# Substitutions in a minibinder against a Pseudomonas DUF3077 protein

The target is a DUF3077 domain-containing protein from Pseudomonas.

Target sequence: MNENTELKTIGYTPFNYSADRALFRVNGGVPIQEALERASDLLHLAHRLAEDAAFEKSTDRYACAAHFLLEMSKAVIDDVVKVITPRPAAESKKQSEAQ

Starting binder sequence: DDDDDLSDDEERRRAFARFIEAMMVVREILEEPGDPEDLARLVRSLALFVVVFEDEDLPEDFARPRRDFRRLRA

Nothing here is measured experimentally; all structures and binding effects are computational predictions.

## Round 1

The binder takes E to Y at position 54 and D to T at position 68, both in loops. E54 only grazes target R21, and D68 has no lasting contact. Introduce both and the prediction is a decline in binding.

Y54 still just grazes R21 and T68 stays unengaged, so the contacts do not explain the loss. The starting design remains the parent sequence.

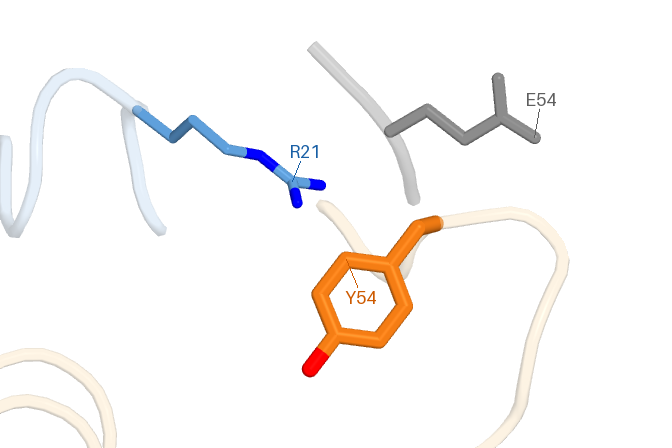
E to Y at position 54, with the old side chain in gray, the new one in orange and target R21 in blue. Here and below, any dashes link polar atoms that lie close in one sampled model; a bond that most other predictions lack is treated as absent in the text.

## Round 2

Binder helix 1 takes R to M at position 12 and A to W at position 22. R12 hydrogen-bonds to the backbone of target A22, while the binder's own A22 rests on target F68. With the parent sequence as the baseline, the pair keeps predicted affinity about level.

M12 lies against target R21 and L23, and W22 spreads over target R61, C64, A65 and F68. The added packing may be offset by loss of the hydrogen bond and of a salt bridge from binder D8 to target R21. Neither substitution is kept.

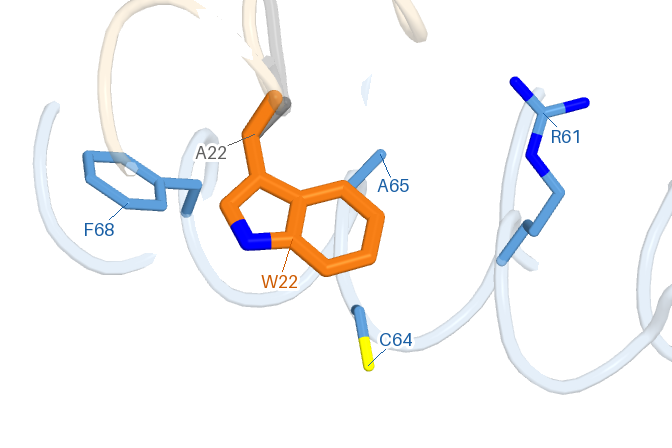
A to W at position 22, with target R61, C64, A65 and F68.

## Round 3

The substitution is A to Y at position 15 in helix 1, where alanine lightly touches target N16, S18 and L23. This variant of the binder loses predicted affinity.

Y15 does pack against N16 and S18, so contacts alone do not account for the drop. A bulky, rigid ring may fit poorly beside this polar stretch of target loop. A15 stays.

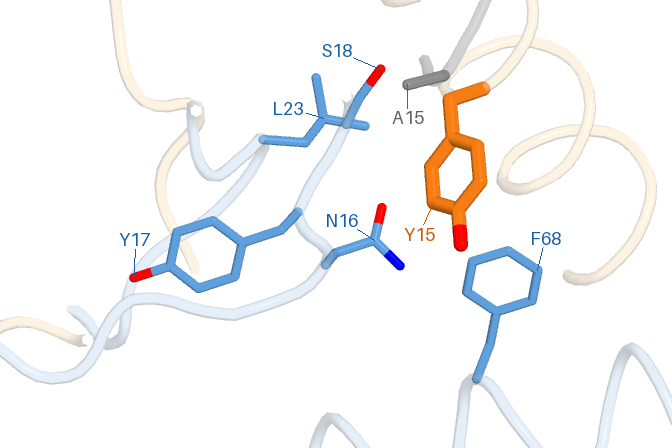
A to Y at position 15, with target N16, Y17, S18, L23 and F68.

## Round 4

Helix 1 takes I to Y at position 29. I29 sits against target L49 and Y62, and its backbone hydrogen-bonds to target R48. Following the substitution, the binder is predicted to bind more strongly.

Y29 retains the contacts with L49 and Y62 while packing against and hydrogen-bonding to target R48 and D52. Nearby, binder V25 gains contact with target Y62, and binder V26 with target L49. Tyrosine probably suits this mixed patch because its ring covers the nonpolar part and its hydroxyl reaches the charged edge. This variant becomes the parent sequence.

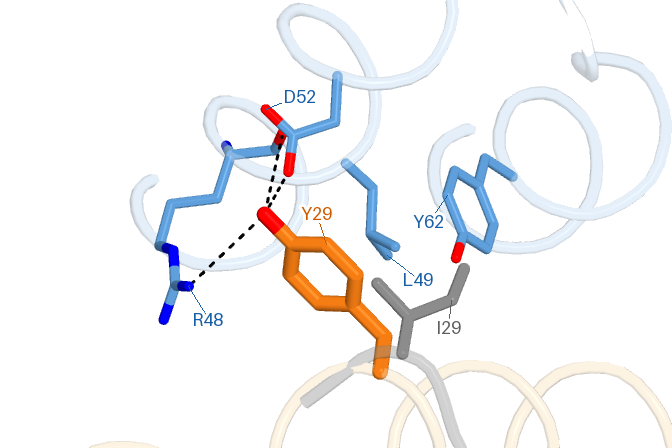
I to Y at position 29, with target R48, L49, D52 and Y62.

## Round 5

The substitutions are R to F at position 12 and F to L at position 49. Binder R12 touches target L23, bonds to the backbone of target A22 and lies near the like charge of target R21. F49, on the binder's strand, nestles among target F15, V26, L42, M72 and V76. Introduce both and what you get is a steep decline in predicted binding.

The variant cannot be placed reliably on the target, so its contacts are unknown and neither substitution can be blamed alone. Both are dropped.

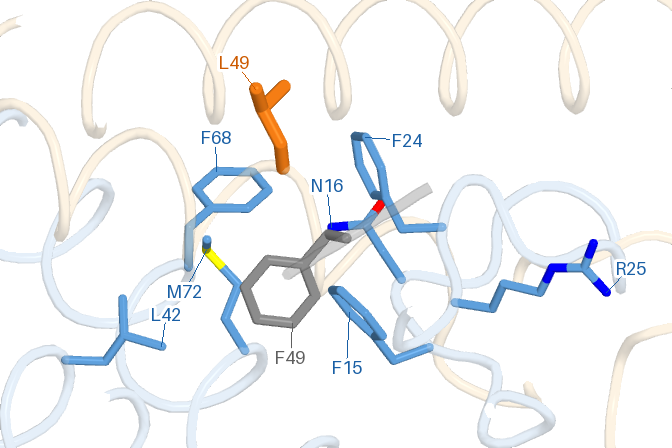
F to L at position 49, with the variant laid onto the earlier pose among target residues including F15, F24, L42 and M72.

## Round 6

F to L at position 49 is now paired with D to P at position 8 in helix 1. F49 occupies the target's hydrophobic pocket, while D8 skims target A19 and R21. Against the parent sequence, the pair keeps computed affinity near baseline.

P8 makes no stable contact. L49 leaves the phenylalanine's site and takes over the role of binder L48, pairing with the backbone of target N27 and touching target V30, A35, R38 and V76. Binder L46 reaches target M72. This apparent slip by one residue may compensate for the missing ring. The parent sequence stands.

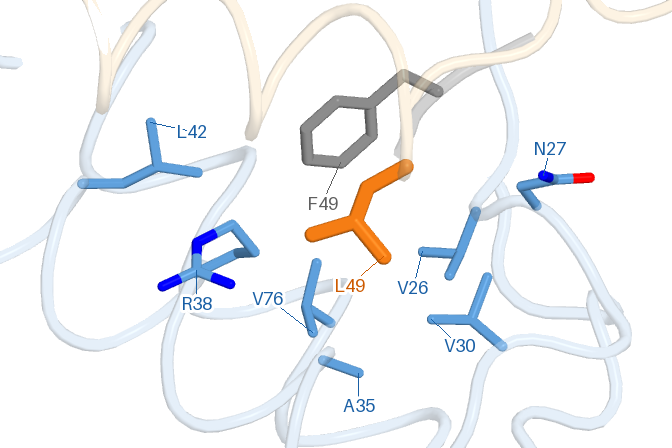
F to L at position 49, with target residues including N27, V30, A35, R38 and V76.

## Round 7

The same sites take D to K at position 8 and F to R at position 49, replacing the aspartate near target A19 and R21 and the ring in the pocket. This variant loses a great deal of predicted affinity.

The binder shifts on the target. K8 touches target A19, R49 forms a salt bridge with target E34, and binder V50 now pairs with target N27. The likely cause is the cost of burying a charge in a nonpolar pocket, although that substitution is not isolated. Neither is kept.

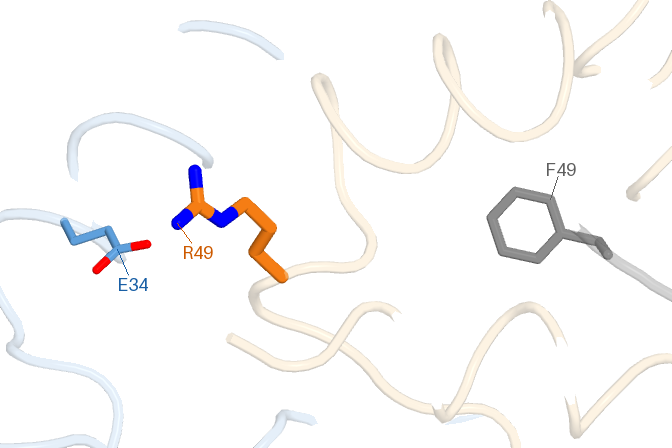
F to R at position 49, with target E34 and the old binder laid onto the new pose.

## Round 8

The substitution is A to Q at position 15, where alanine brushes target S18 and L23. Following this change, the binder is expected to bind about as strongly as before.

Q15 hydrogen-bonds to target N16 and lies against S18 and L23. A flexible amide seems easier to accommodate here than tyrosine, but its bonds may merely replace bonds to water. A15 stays.

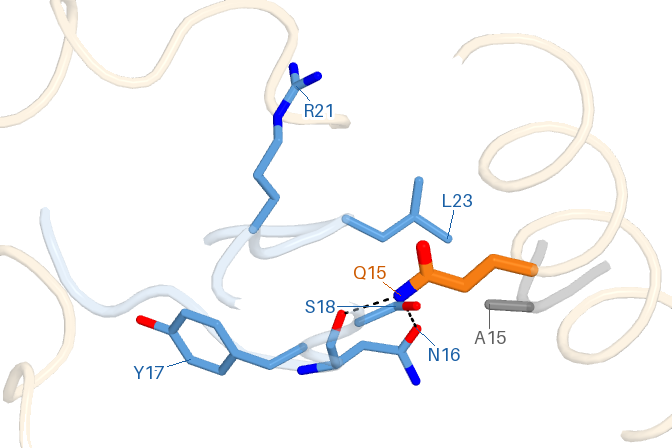
A to Q at position 15, with target N16, Y17, S18, R21 and L23.

## Round 9

A binder loop takes L to V at position 58, where leucine leans on target P14. Introduce valine and what you get is no clear shift in predicted binding.

The shorter V58 has no lasting contact, which suggests that touching P14 contributes little. The parent sequence keeps L58.

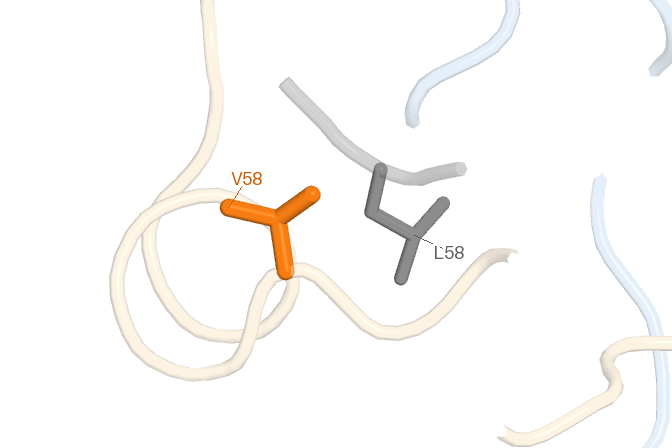
L to V at position 58, with the old binder laid onto the new pose and no target residue close enough to draw.

## Round 10

Helix 1 takes A to G at position 22, where alanine meets target A65 and F68. With the parent sequence as the baseline, glycine leaves modelled affinity about the same.

G22 hardly reaches either residue, but binder M23 gains contact with target F68 and M72, perhaps making up for the lost methyl group. The substitution is not carried forward.

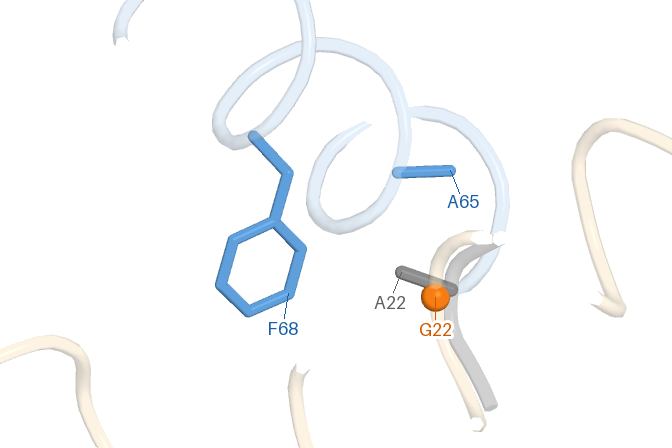
A to G at position 22, with target A65 and F68.

## Round 11

The substitution is R to N at position 66, a loop site with no persistent target contact. The variant keeps its predicted affinity.

N66 is equally unengaged, which probably explains the indifference. Binder R41 picks up contact with target H44 to no evident benefit. R66 stays.

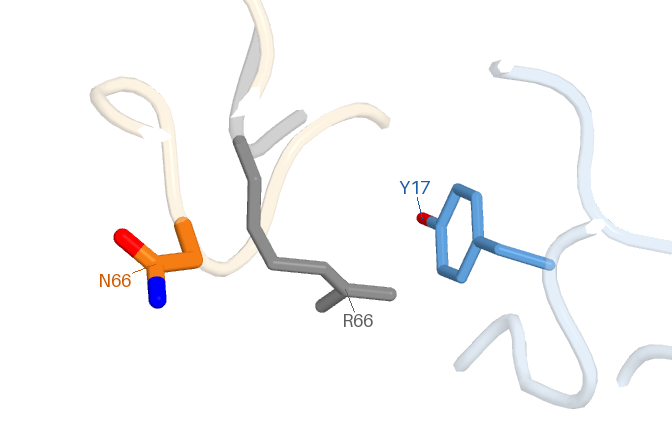
R to N at position 66, with target Y17.

## Round 12

The binder's strand takes V to G at position 50. V50 pairs with the backbone of target R25 and packs against target R25 and N27. Following the substitution, the binder is predicted to bind about as strongly as before.

G50 preserves the pairing, and both it and binder A47 make backbone hydrogen bonds to N27. The main chain appears to matter more here than the side chain. The parent sequence is unchanged.

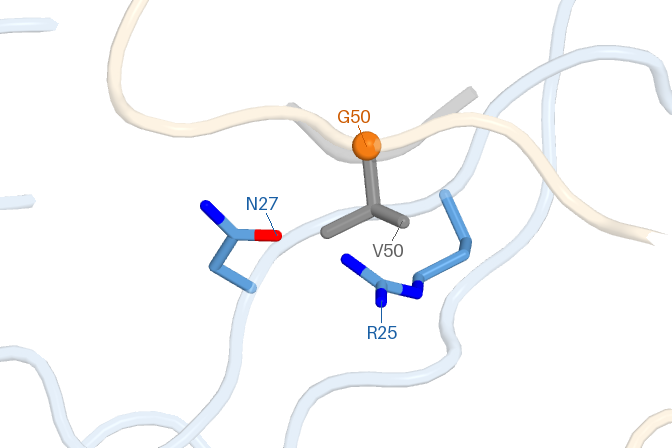
V to G at position 50, with target R25 and N27.

## Round 13

The substitution is F to H at position 62. This loop phenylalanine touches target I10 and Y12, with a backbone hydrogen bond to target K82. Introduce histidine and the computed result is no real shift in binding.

H62 holds none of these contacts, so this patch seems dispensable, like the one at binder position 58. F62 is retained.

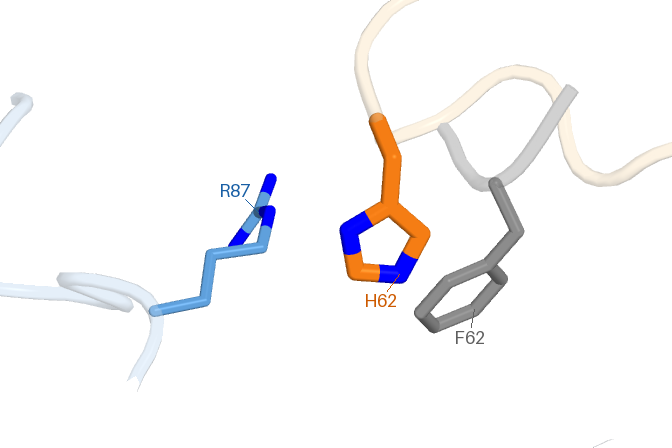
F to H at position 62, with target R87 and the old binder laid onto the new pose.

## Round 14

The substitutions are P to R at position 33 in helix 1 and D to S at position 38 in helix 2. P33 just reaches target R48. D38 forms a salt bridge with that arginine, hydrogen-bonds to target H44 and touches target L45. With the parent sequence as the baseline, the pair raises predicted affinity.

R33 forms a salt bridge with target D52, despite the nearby positive charge of R48, while S38 only brushes L45. The new bridge may outweigh the lost interactions, but the two substitutions cannot be credited separately. Both enter the parent sequence.

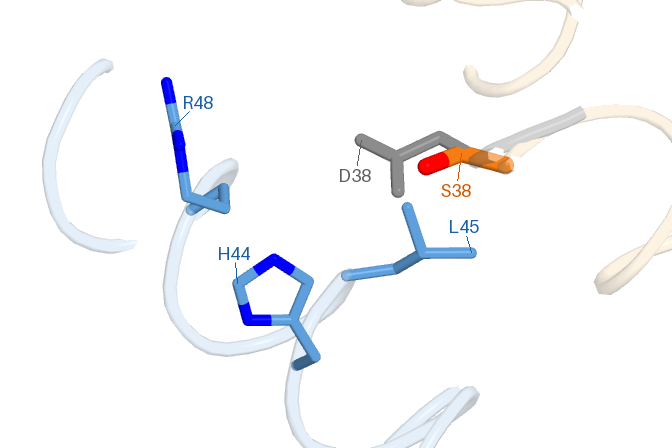
D to S at position 38, with target H44, L45 and R48.

## Round 15

Helix 2 takes R to K at position 41, where arginine packs against target D41 and forms a salt bridge with it. The lysine variant roughly keeps its modelled affinity.

Binder K41 still touches the aspartate but lacks the bridge, suggesting that this ion pair adds little. The substitution is not kept.

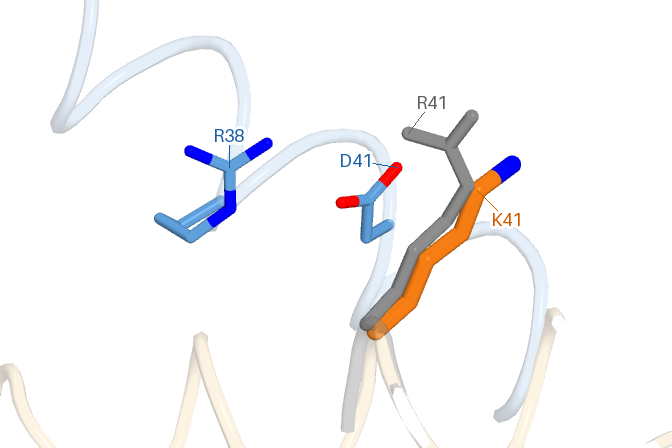
R to K at position 41, with target R38 and D41.

## Round 16

F to R at position 49 is paired with E to V at position 54. F49 fills the hydrophobic pocket, and E54 grazes target R21. Following these substitutions, the binder is predicted to bind far more weakly.

The pose moves, leaving R49 with only a backbone hydrogen bond to target N27. Binder V50 pairs with N27, and V54 takes the place of binder V52 against target L23, F24 and R25, implying a slip of two residues. The resemblance to round 7 points to arginine at position 49 as the probable cause. Both substitutions are dropped.

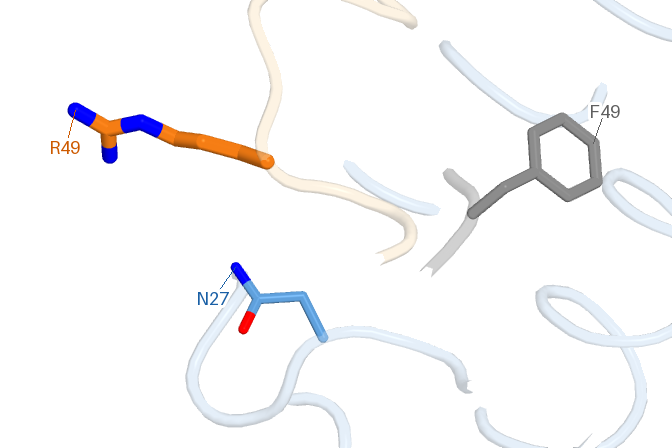
F to R at position 49, with target N27 and the old binder laid onto the new pose.

## Round 17

A to Q at position 15 returns, on the parent sequence that now carries R33 and S38. Alanine still only skims target S18 and L23. Introduce glutamine and what you get is essentially no shift in predicted binding.

Q15 again hydrogen-bonds to target N16 and touches L23, and binder E11 gains a hydrogen bond to S18. Extra polar contacts along this target loop again seem to bring little. A15 stays.

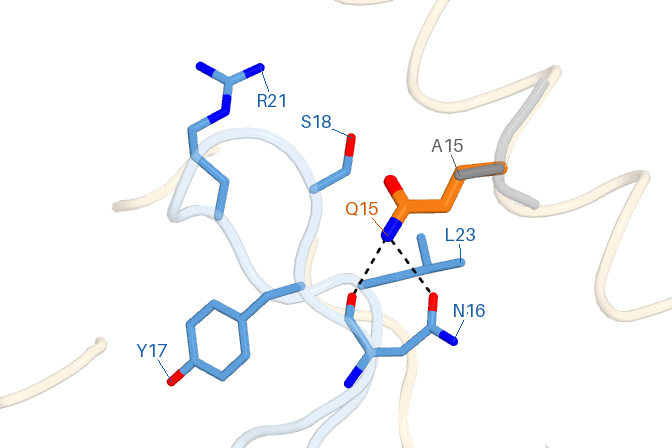
A to Q at position 15, beside target N16, Y17, S18, R21 and L23.

## Round 18

The substitutions are L to V at position 48, ending helix 2, and V to A at position 52, just past the strand. L48 touches target V30, R38 and V76, and V52 touches target L23, F24 and R25. Their backbones pair with target N27 and L23, respectively. Relative to the parent sequence, the pair keeps expected affinity near baseline.

V48 packs only against R38, while A52 touches target A22, F24 and R25. Both backbone pairings survive, which may be why smaller side chains are tolerated. Neither is carried forward.

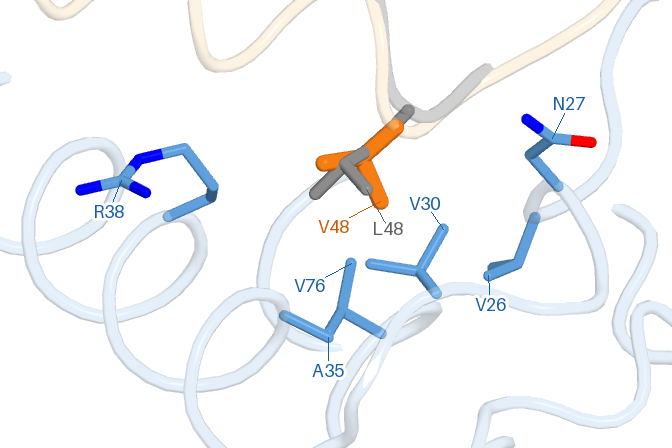
L to V at position 48, with target V26, N27, V30, A35, R38 and V76.

## Round 19

Helix 1 takes Y to E at position 29. Y29 lies against target L49, D52 and Y62 and hydrogen-bonds to D52. The glutamate variant loses predicted affinity by a wide margin.

E29 still touches L49 and forms a hydrogen bond with Y62, but it puts a negative charge beside D52. Repulsion and lost aromatic packing probably both contribute. Y29 stays.

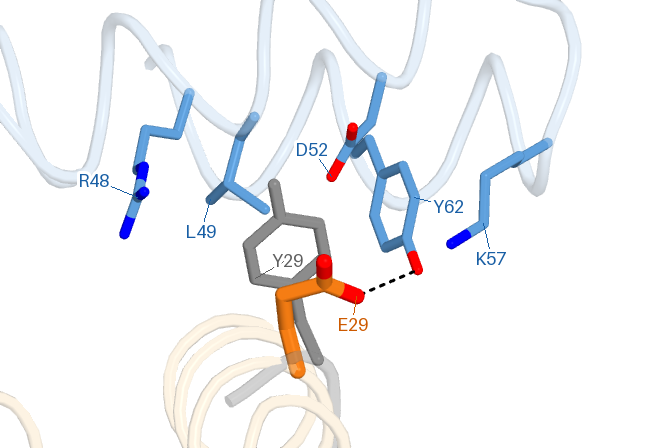
Y to E at position 29, with target R48, L49, D52, K57 and Y62.

## The resulting design

The best design is the one from round 14, predicted to bind far better than the start and modelled with a confident interface. It carries I to Y at position 29, P to R at position 33 and D to S at position 38.

Final binder sequence: DDDDDLSDDEERRRAFARFIEAMMVVREYLEERGDPESLARLVRSLALFVVVFEDEDLPEDFARPRRDFRRLRA

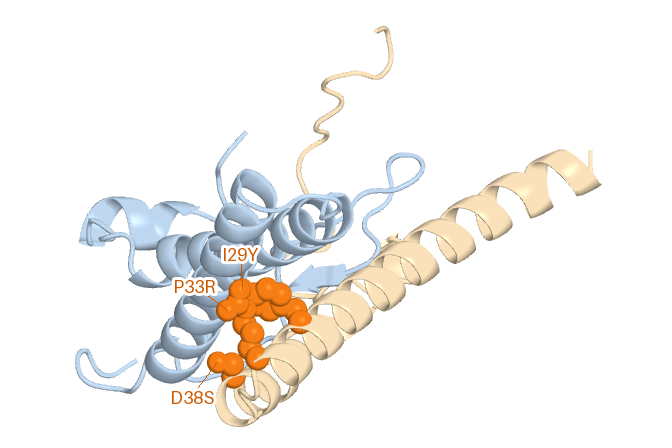
The final complex, with the target in pale blue, the binder in pale orange and side chains that differ from the start as orange spheres.

## What the predictions favor against this target

The modelled interface rests on a nonpolar core. Binder F16 and F19 meet target F24, with F19 also reaching target F68 and M72. Binder V26 covers target L49, and binder L30 and L42 cover target L45. These binder positions are never varied, so their importance is inferred from contacts alone.

The predictions favor a hydrophobic residue at binder position 49. Phenylalanine fills the pocket of target F15, V26, L42, M72 and V76, whereas leucine is tolerated in only one of its two pairings, with rearranged contacts. Around it, binder positions 48, 50 and 52 pair with the backbones of target N27, R25 and L23, and accept smaller side chains while those bonds persist.

The predicted gains involve the area around target D52. Tyrosine at binder position 29 combines ring packing with a hydrogen bond, and arginine at position 33, tested only alongside serine at position 38, adds a salt bridge. The substitutions tried at binder positions 22, 41, 58, 62 and 66 make little difference.

The predictions argue against an acidic residue at binder position 29, a bulky ring such as tyrosine at position 15, and arginine in place of the hydrophobic anchor at position 49.